The target is a VOC family protein from Actinomadura.

Target sequence: MRAFVDRPAELRAEAVRFWAAVTGTEPADGGLLVPAKGDAHVEVRSGAALALEVADVEAALTVARALGAEAIEAGETEAVVRSPGGTVFRLEQWSGAAERSPVVGDADVFQVCVDVPAAAFDEEVAFWSRWTGWPSREAARPEFAVVQPPDAMPFRLLIQRLEDGGPGAHLDLACPDRAATRARHEELGARALRELPWWTVMEDPAGGTYCLIAARPAS

Starting minibinder: MEENLNKEEEKLLEKAKKKAKKQEEEFRKELGDDDGSFQTRFHFFPVYDKDGKITDFDPIKILIRIR

The predicted pose of the binder on its target:
């Protein structure tokens, strides 16, 4: 599973430099951010929020459509899918050829936040939970729901109800020391847009938003 | 997903689930490998007769890569 950093093409190089630095990864061709150990789980790529790897793209897409998703593109080995709440994601064929790597310590990326209009919130939560089989739960704040993958997965899904605005997605970074992380990211060219009790809304050098969360929530 | 089924339809679904579970167990034994690389998720679709009555449930299997 890979999280996407979707930024304008003219600012892609800035996004790659920034996100490689803050994740401690090396950029590869196509904007993949390669860690020292294990598979990459962050990619600078446009047009979707995330990718899921499946053995059979056609079967996964068939079920996604039955649960209210729409195929934007469909091929034998990949598809681009829109969820009921408007989230765009990719399905990619898993070859089974990759060597299993040990789990590397705490990654900075903790969750992909899927932002949906309030009217679509319940349907979006139900879609991800029913399609994947991953349990959903209410978070401490009523505008959030968690869709929890198996523990081996690199990050989880957080579904956020928006009071206004269209669908979107952003990355949430877990920070042992949020103030220190904010200061380090600002030295790298980010800026804080809002400081809230439980998270900081950041803007990266490519003009995209992401969040720093104060501590790992109970997971 | 399987909500709002009557008792007869629930029995049909449970039969289909048991059959799918047995077939998956045989599939994993034939592979000789259960290294935890993937998660299996079954989805069950109703099969209707000409009168609109549910007579069976057909499985579709999704295998998601996990780590």
């Amino acid at each position: 599973m890979r999280a996407f950093v979707d930024r304008p093409a003219e600012l892609r190089a800035e996004a790659v430099r920034f996100w490689a630095a803050v994740t401690g990864t090396e950029p590869a061709d196509g904007g993949l951010l390669v860690p020292a150990k294990g598979d990459a789980h962050v990619e600078v790529r446009s047009g979707a929020a995330l990718a899921l790897e499946v053995a059979d793209v056609e079967a996964a897409l068939t079920v996604a459509r039955a649960l209210g998703a729409e195929a934007i593109e469909a091929g034998e080995t990949e598809a681009v899918v829109r969820s009921p709440g408007g989230t765009v994601f990719r399905l990619e064929q898993w070859s089974g050829a990759a060597e299993r790597s040990p789990v590397v310590g705490d990654a900075d990326v903790f969750q992909v936040c899927v932002d949906v209009p309030a009217a679509a919130f319940d349907e979006e939560v139900a879609f991800w939970s029913r399609w994947t089989g991953w349990p959903s739960r209410e978070a401490a704040r009523p505008e959030f729901a968690v869709v929890q993958p198996p523990d081996a997965m690199p990050f989880r899904l957080l579904i956020q109800r928006l009071e206004d605005g269209g669908p979107g997605a952003h990355l949430d970074l877990a920070c042992p020391d949020r103030a220190a992380t904010r200061a380090r990211h600002e030295e790298l060219g980010a800026r804080a847009l809002r400081e809230l009790p439980w998270w900081t809304v950041m803007e990266d050098p490519a003009g995209g938003t992401y969040c720093l969360i104060a501590a790992r929530p109970a997971s | 997903m399987e909500e709002n089924l009557n008792k007869e339809e629930e029995k049909l679904l449970e039969k289909a689930k048991k059959k799918a579970k047995k077939q998956e167990e045989e599939f994993r034994k034939e592979l000789g490998d259960d290294d935890g690389s993937f998660q299996t998720r079954f989805h069950f679709f109703p099969v209707y007769d000409k009168d609109g009555k549910i007579t069976d449930f057909d499985p579709i299997k999704i295998l998601i890569r996990i780590r």

All structures and binding outcomes here are computational predictions, and none has been measured.

## Step 1

Imagine a binder that differs from the incumbent (the best design so far, here the starting one) only by L63W and R67S. How would its affinity compare?

Result: Much lower predicted affinity, and no reliable bound structure. Binder L63 rests against target A55 and shares a backbone hydrogen bond with it, while binder R67 only grazes the target. A bulky tryptophan may disturb that backbone pairing, but the two changes cannot be separated. The incumbent stays.

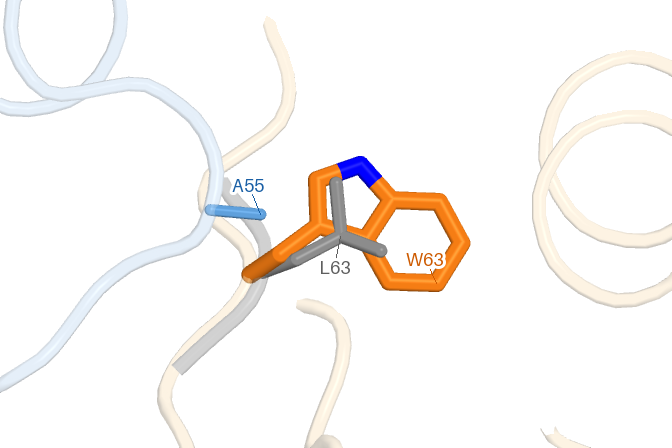
L63W beside target A55, with the old side chain gray, the new one orange and target residues blue. Dashes in these pictures mark polar contacts in a single prediction; the text follows the consensus of the predictions, so the two can differ.

## Step 2

What do Q39E and R67Q do to binding?

Result: They weaken predicted binding, leave the pose uncertain and are dropped. Binder Q39 hydrogen-bonds to target W134 and the backbone of T132. Glutamate has a similar shape but lacks the amide that can donate a hydrogen bond to a backbone carbonyl, which may contribute to the loss.

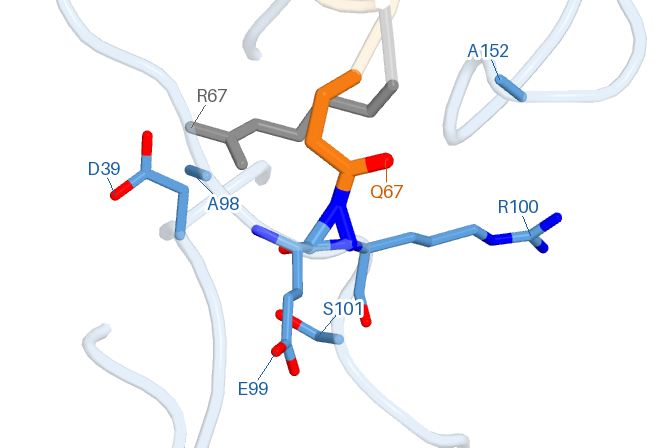
R67Q near target D39, A98, R100 and A152.

## Step 3

With F38M, F45H and R67G, is binding tightened or loosened?

Result: Loosened, the prediction suggests, with no dependable pose. In the incumbent, which stays, binder F38 lies against target W94, and binder F45 covers target V63 and A66. Removing one aromatic ring and making the other smaller and more polar could weaken both nonpolar patches.

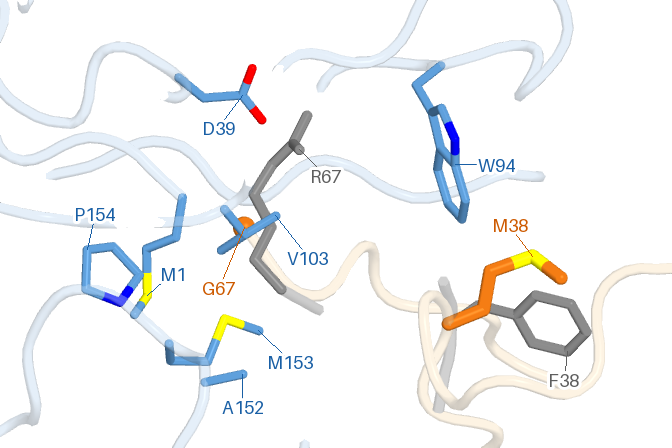
R67G and F38M, with target W94, A152 and M153.

## Step 4

How would affinity compare with M1K, F38L and Q39K?

Result: Lower predicted affinity, so the incumbent holds. Binder L38 still touches target W94, but K1 loses methionine's contact with target R130, and K39 loses the hydrogen bonds to target T132 and W134. Binder I60 also leaves target A59. Lysine may be a poor substitute for the amide at 39, though it is not tested alone.

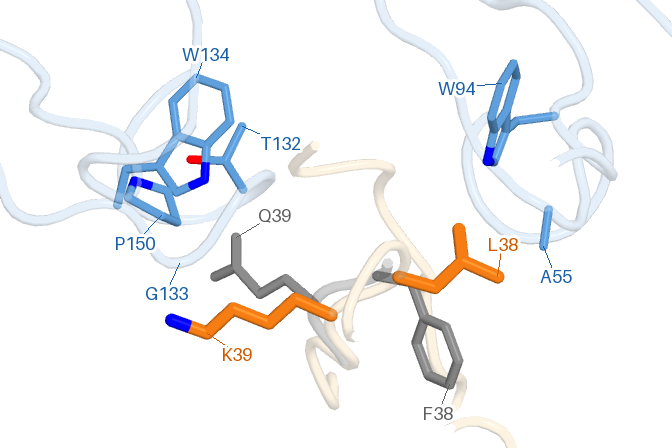
F38L and Q39K, with target W94, T132 and W134.

## Step 5

What do R65Y and R67I do to binding?

Result: They greatly weaken predicted binding, and no trustworthy pose emerges. Binder R65 forms salt bridges with target D39 and E53, lies against W94 and pairs its backbone with E53. Tyrosine cannot supply the positive charge that suits those acids, a plausible reason for the decline. Neither change is kept.

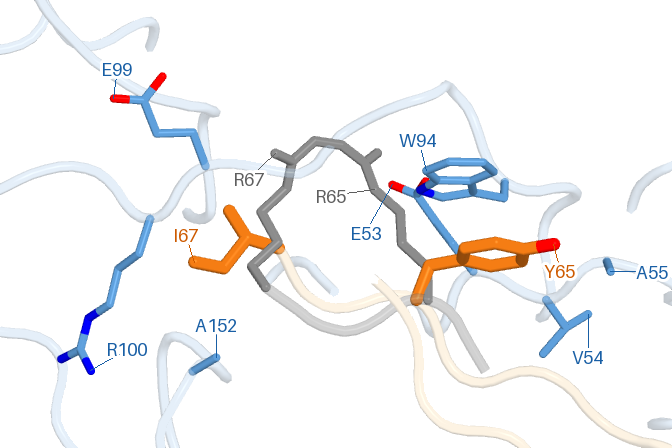
R65Y and R67I, with target E53, W94 and R100.

## Step 6

With Q39N and R41K, is binding tightened or loosened?

Result: Tightened, in the model, and this becomes the incumbent. The shorter binder N39 keeps the hydrogen bonds to target T132 and W134 and adds contact with P150. Binder K41 still rests on target T132 and G133 but gives up arginine's hydrogen bond to the R130 backbone, which binder H43 now engages. Binder I66 also reaches target A152. The shorter pair may settle better here, but neither change can take sole credit.

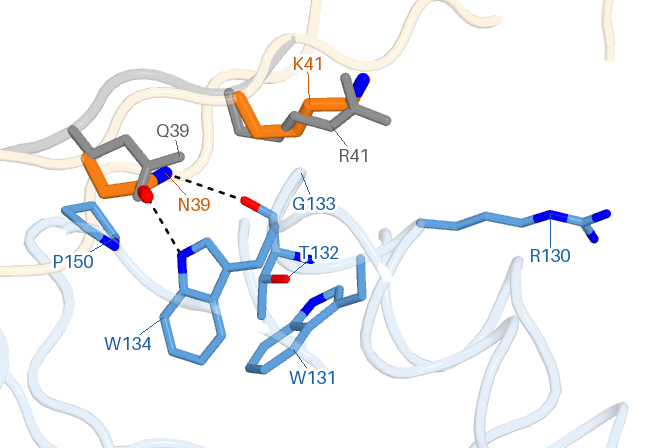
R41K and Q39N, with target R130, T132, G133, W134 and P150.

## Step 7

Imagine the incumbent with F45Y and I62L. How would its affinity compare?

Result: Far lower predicted affinity, with no convincing placement on the target. Binder F45 meets target V63 and A66, while binder I62 sits against target A60, V63 and W131. Tyrosine adds a hydroxyl at this nonpolar surface, and leucine moves the side-chain branch outward. Either could spoil a close fit, and both are discarded.

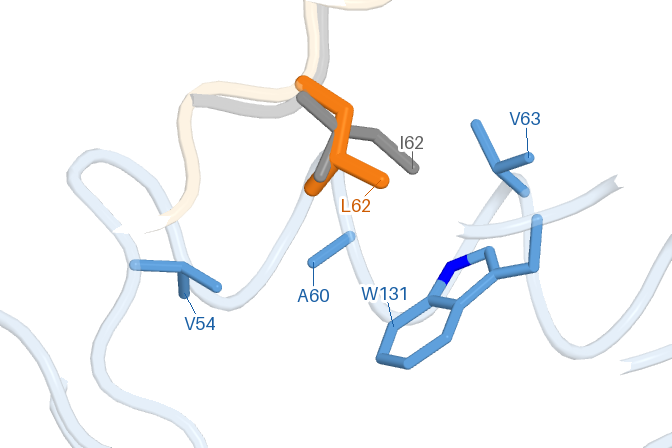
I62L among target V54, A60, V63 and W131.

## Step 8

What do I60F, I62V and R67I do to binding?

Result: They sharply weaken predicted binding and leave the pose unresolved, so the incumbent remains. Binder I60 touches target A59 and V63, next to I62 on the same helix. A rigid ring at 60 might crowd this surface, although the other changes may contribute.

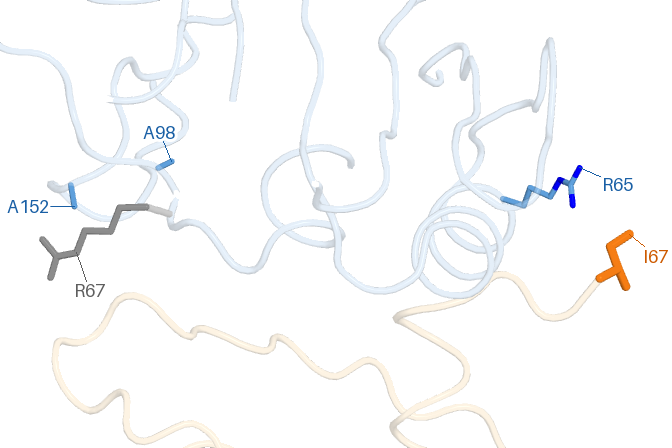
R67I, with the variant laid onto the earlier design's pose, near target R65, A98 and A152.

## Step 9

With K41I, I60M and I66A, is binding tightened or loosened?

Result: Seemingly neither, as computed, and the changes are not kept. Binder I41 retains target T132 and G133, and flexible M60 adds target T62 to A59 and V63. The small binder A66 keeps target P150 but loses A152 and M153, while binder N39 loses target W134 and P150. Binder F38, I64 and R65 pick up target A55, V54 and M153, respectively, so gains and losses may cancel.

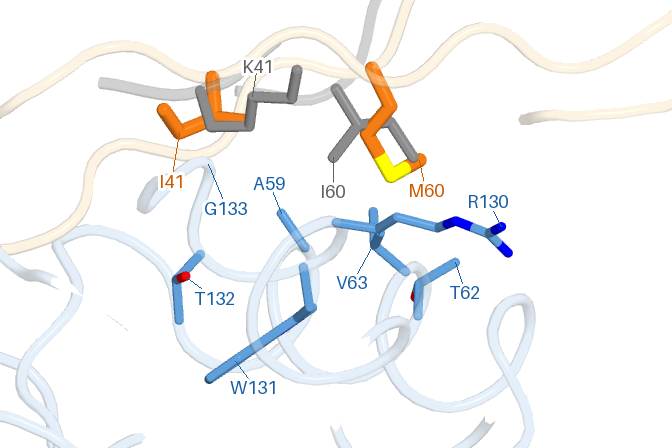
K41I and I60M, with target A59, T62, V63, T132 and G133.

## Step 10

How would affinity compare with K41N and R65M?

Result: Lower predicted affinity, leaving the incumbent in place. Binder N41 gains hydrogen bonds to the backbone of target R130 and W131, but binder H43 loses its own to W131. Binder M65 preserves the contacts with target E53 and W94, yet lacks the hydrogen bond that arginine makes to the G96 backbone in the incumbent. Losing that donor and its charge may outweigh the new bonds.

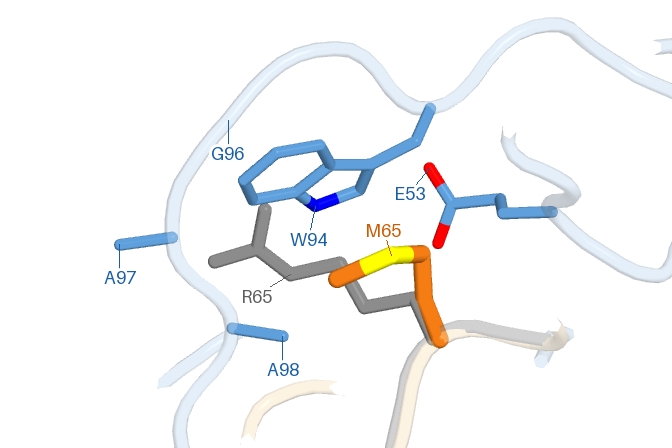
R65M beside target E53, W94 and G96.

## Step 11

What does F38W do to binding?

Result: Nothing notable; predicted binding holds steady. The larger binder ring keeps target W94 and extends to V54 and A55, while binder I62 loses target W131. Tryptophan appears to fit without a net benefit, and the incumbent is unchanged.

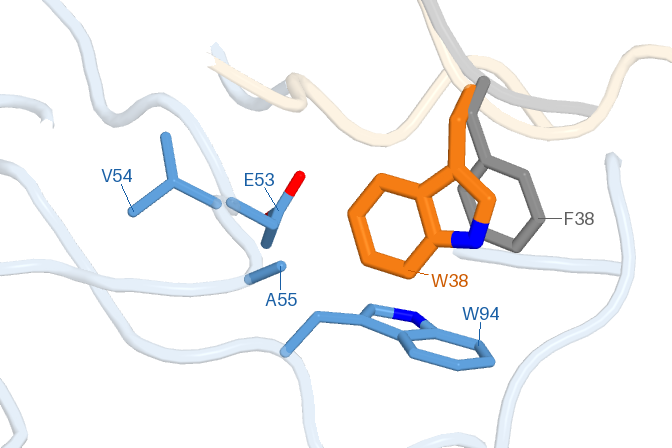
F38W beside target V54, A55 and W94.

## Step 12

With I62V, is binding tightened or loosened?

Result: Neither, by the look of the prediction, so I62 stays. Binder V62 touches the same target residues, A60, V63 and W131. Valine keeps isoleucine's branch near the backbone, which may be enough here. This suggests that the loss in step 8 needs I60F or R67I, alone or in combination.

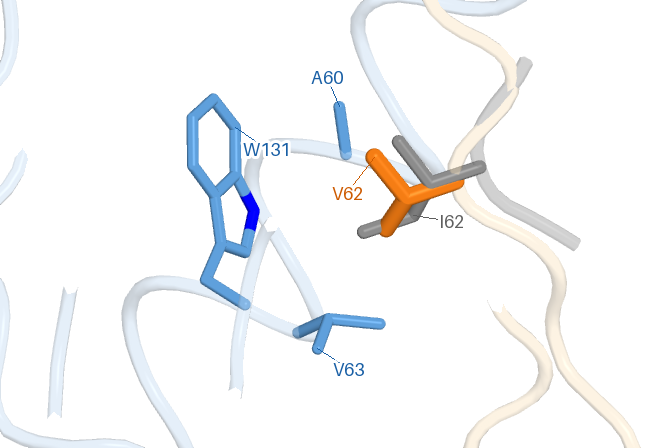
I62V against target A60, V63 and W131.

## Step 13

Imagine the incumbent with M1L, K61V and R65E. How would its affinity compare?

Result: Lower predicted affinity, and none is carried forward. Binder L1 loses target L67, while position 61 still only brushes target A59. Binder E65 keeps the backbone pairing with target E53 and gains a hydrogen bond to target M1, but loses the bond to G96 and puts a negative charge beside E53. Repulsion is a plausible cost. Elsewhere, binder H43, I62 and I66 each lose contact with part of the target, despite gains at L31, F38 and R67.

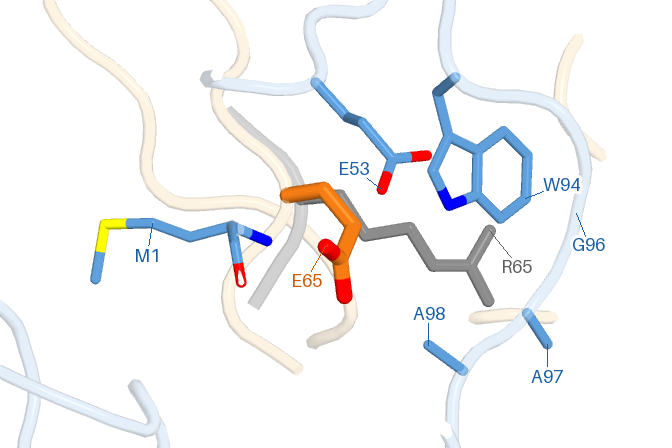
R65E near target M1, E53, W94 and G96.

## Step 14

What do F38W, L63M and I66V do to binding?

Result: They strengthen predicted binding, and all enter the incumbent. Binder W38 again spans target V54, A55 and W94. Binder M63 preserves the packing and backbone bond with target A55, and V66 retains target P150, A152 and M153. Since F38W alone makes little difference, the gain seems to need at least one of the other changes, though their unchanged contacts do not show why.

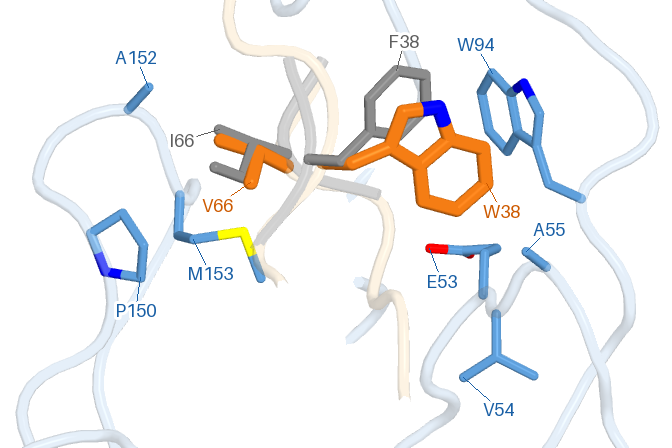
I66V and F38W, with target V54, A55, W94, P150, A152 and M153.

## Step 15

With G36D, is binding tightened or loosened?

Result: Tightened, according to the model, and the change is kept. Neither glycine nor aspartate at this binder loop position makes lasting contact with the target. Binder N39 recovers a hydrogen bond to the backbone of target T132, while binder W38 loses target V54. Aspartate may restrain the loop leading into the strand, but the contacts do not settle the cause.

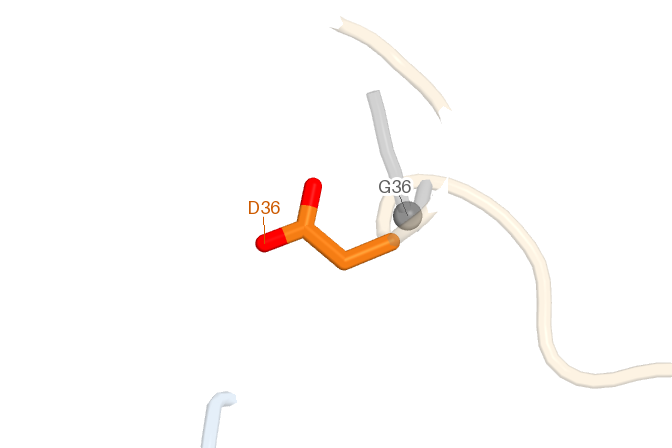
G36D, with no target residue close enough to be drawn.

## The final design

The best design overall carries G36D, F38W, Q39N, R41K, L63M and I66V. It is predicted to bind far better than the start, with a confidently modelled interface.

Final sequence: MEENLNKEEEKLLEKAKKKAKKQEEEFRKELGDDDDSWNTKFHFFPVYDKDGKITDFDPIKIMIRVR

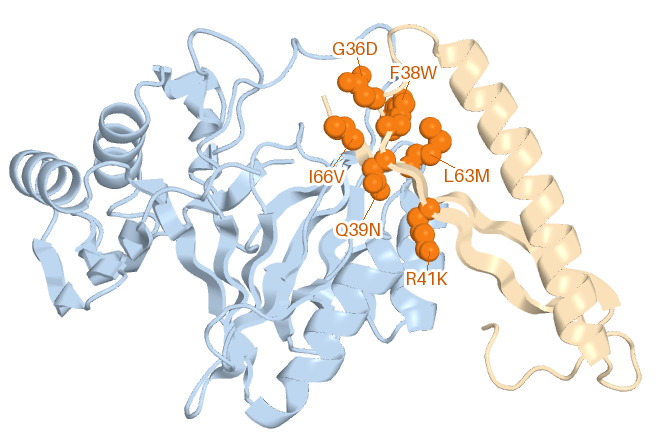
The final complex, with the target pale blue, the binder pale orange and side chains that differ from the start as orange spheres.

## What this target wants

The predictions favor a two-stranded binder whose backbone at 63 and 65 pairs with target A55 and E53. Binder 65 suits arginine, which in the final model forms salt bridges with target D39 and E53. Binder 38 suits an aromatic ring against target W94.

The target helix bearing A59, A60, V63 and A66 favors nonpolar partners: binder F45, isoleucine or perhaps methionine at 60, and isoleucine or valine at 62. Modest nonpolar side chains also suit binder 63, against target A55, and binder 66, against target P150, A152 and M153.

Along target R130 to W134, the models favor a neutral amide at binder 39 and the backbone hydrogen bonds of H43, with K41 and I64 packed alongside. In the binder loop, D36 helps without steady contact, and D34 forms a salt bridge with target R100.

The predictions argue against a charge at binder 39, replacing R65 or F45, and large rings at 60 or 63. These cautions are tentative, because each comes from changes made together.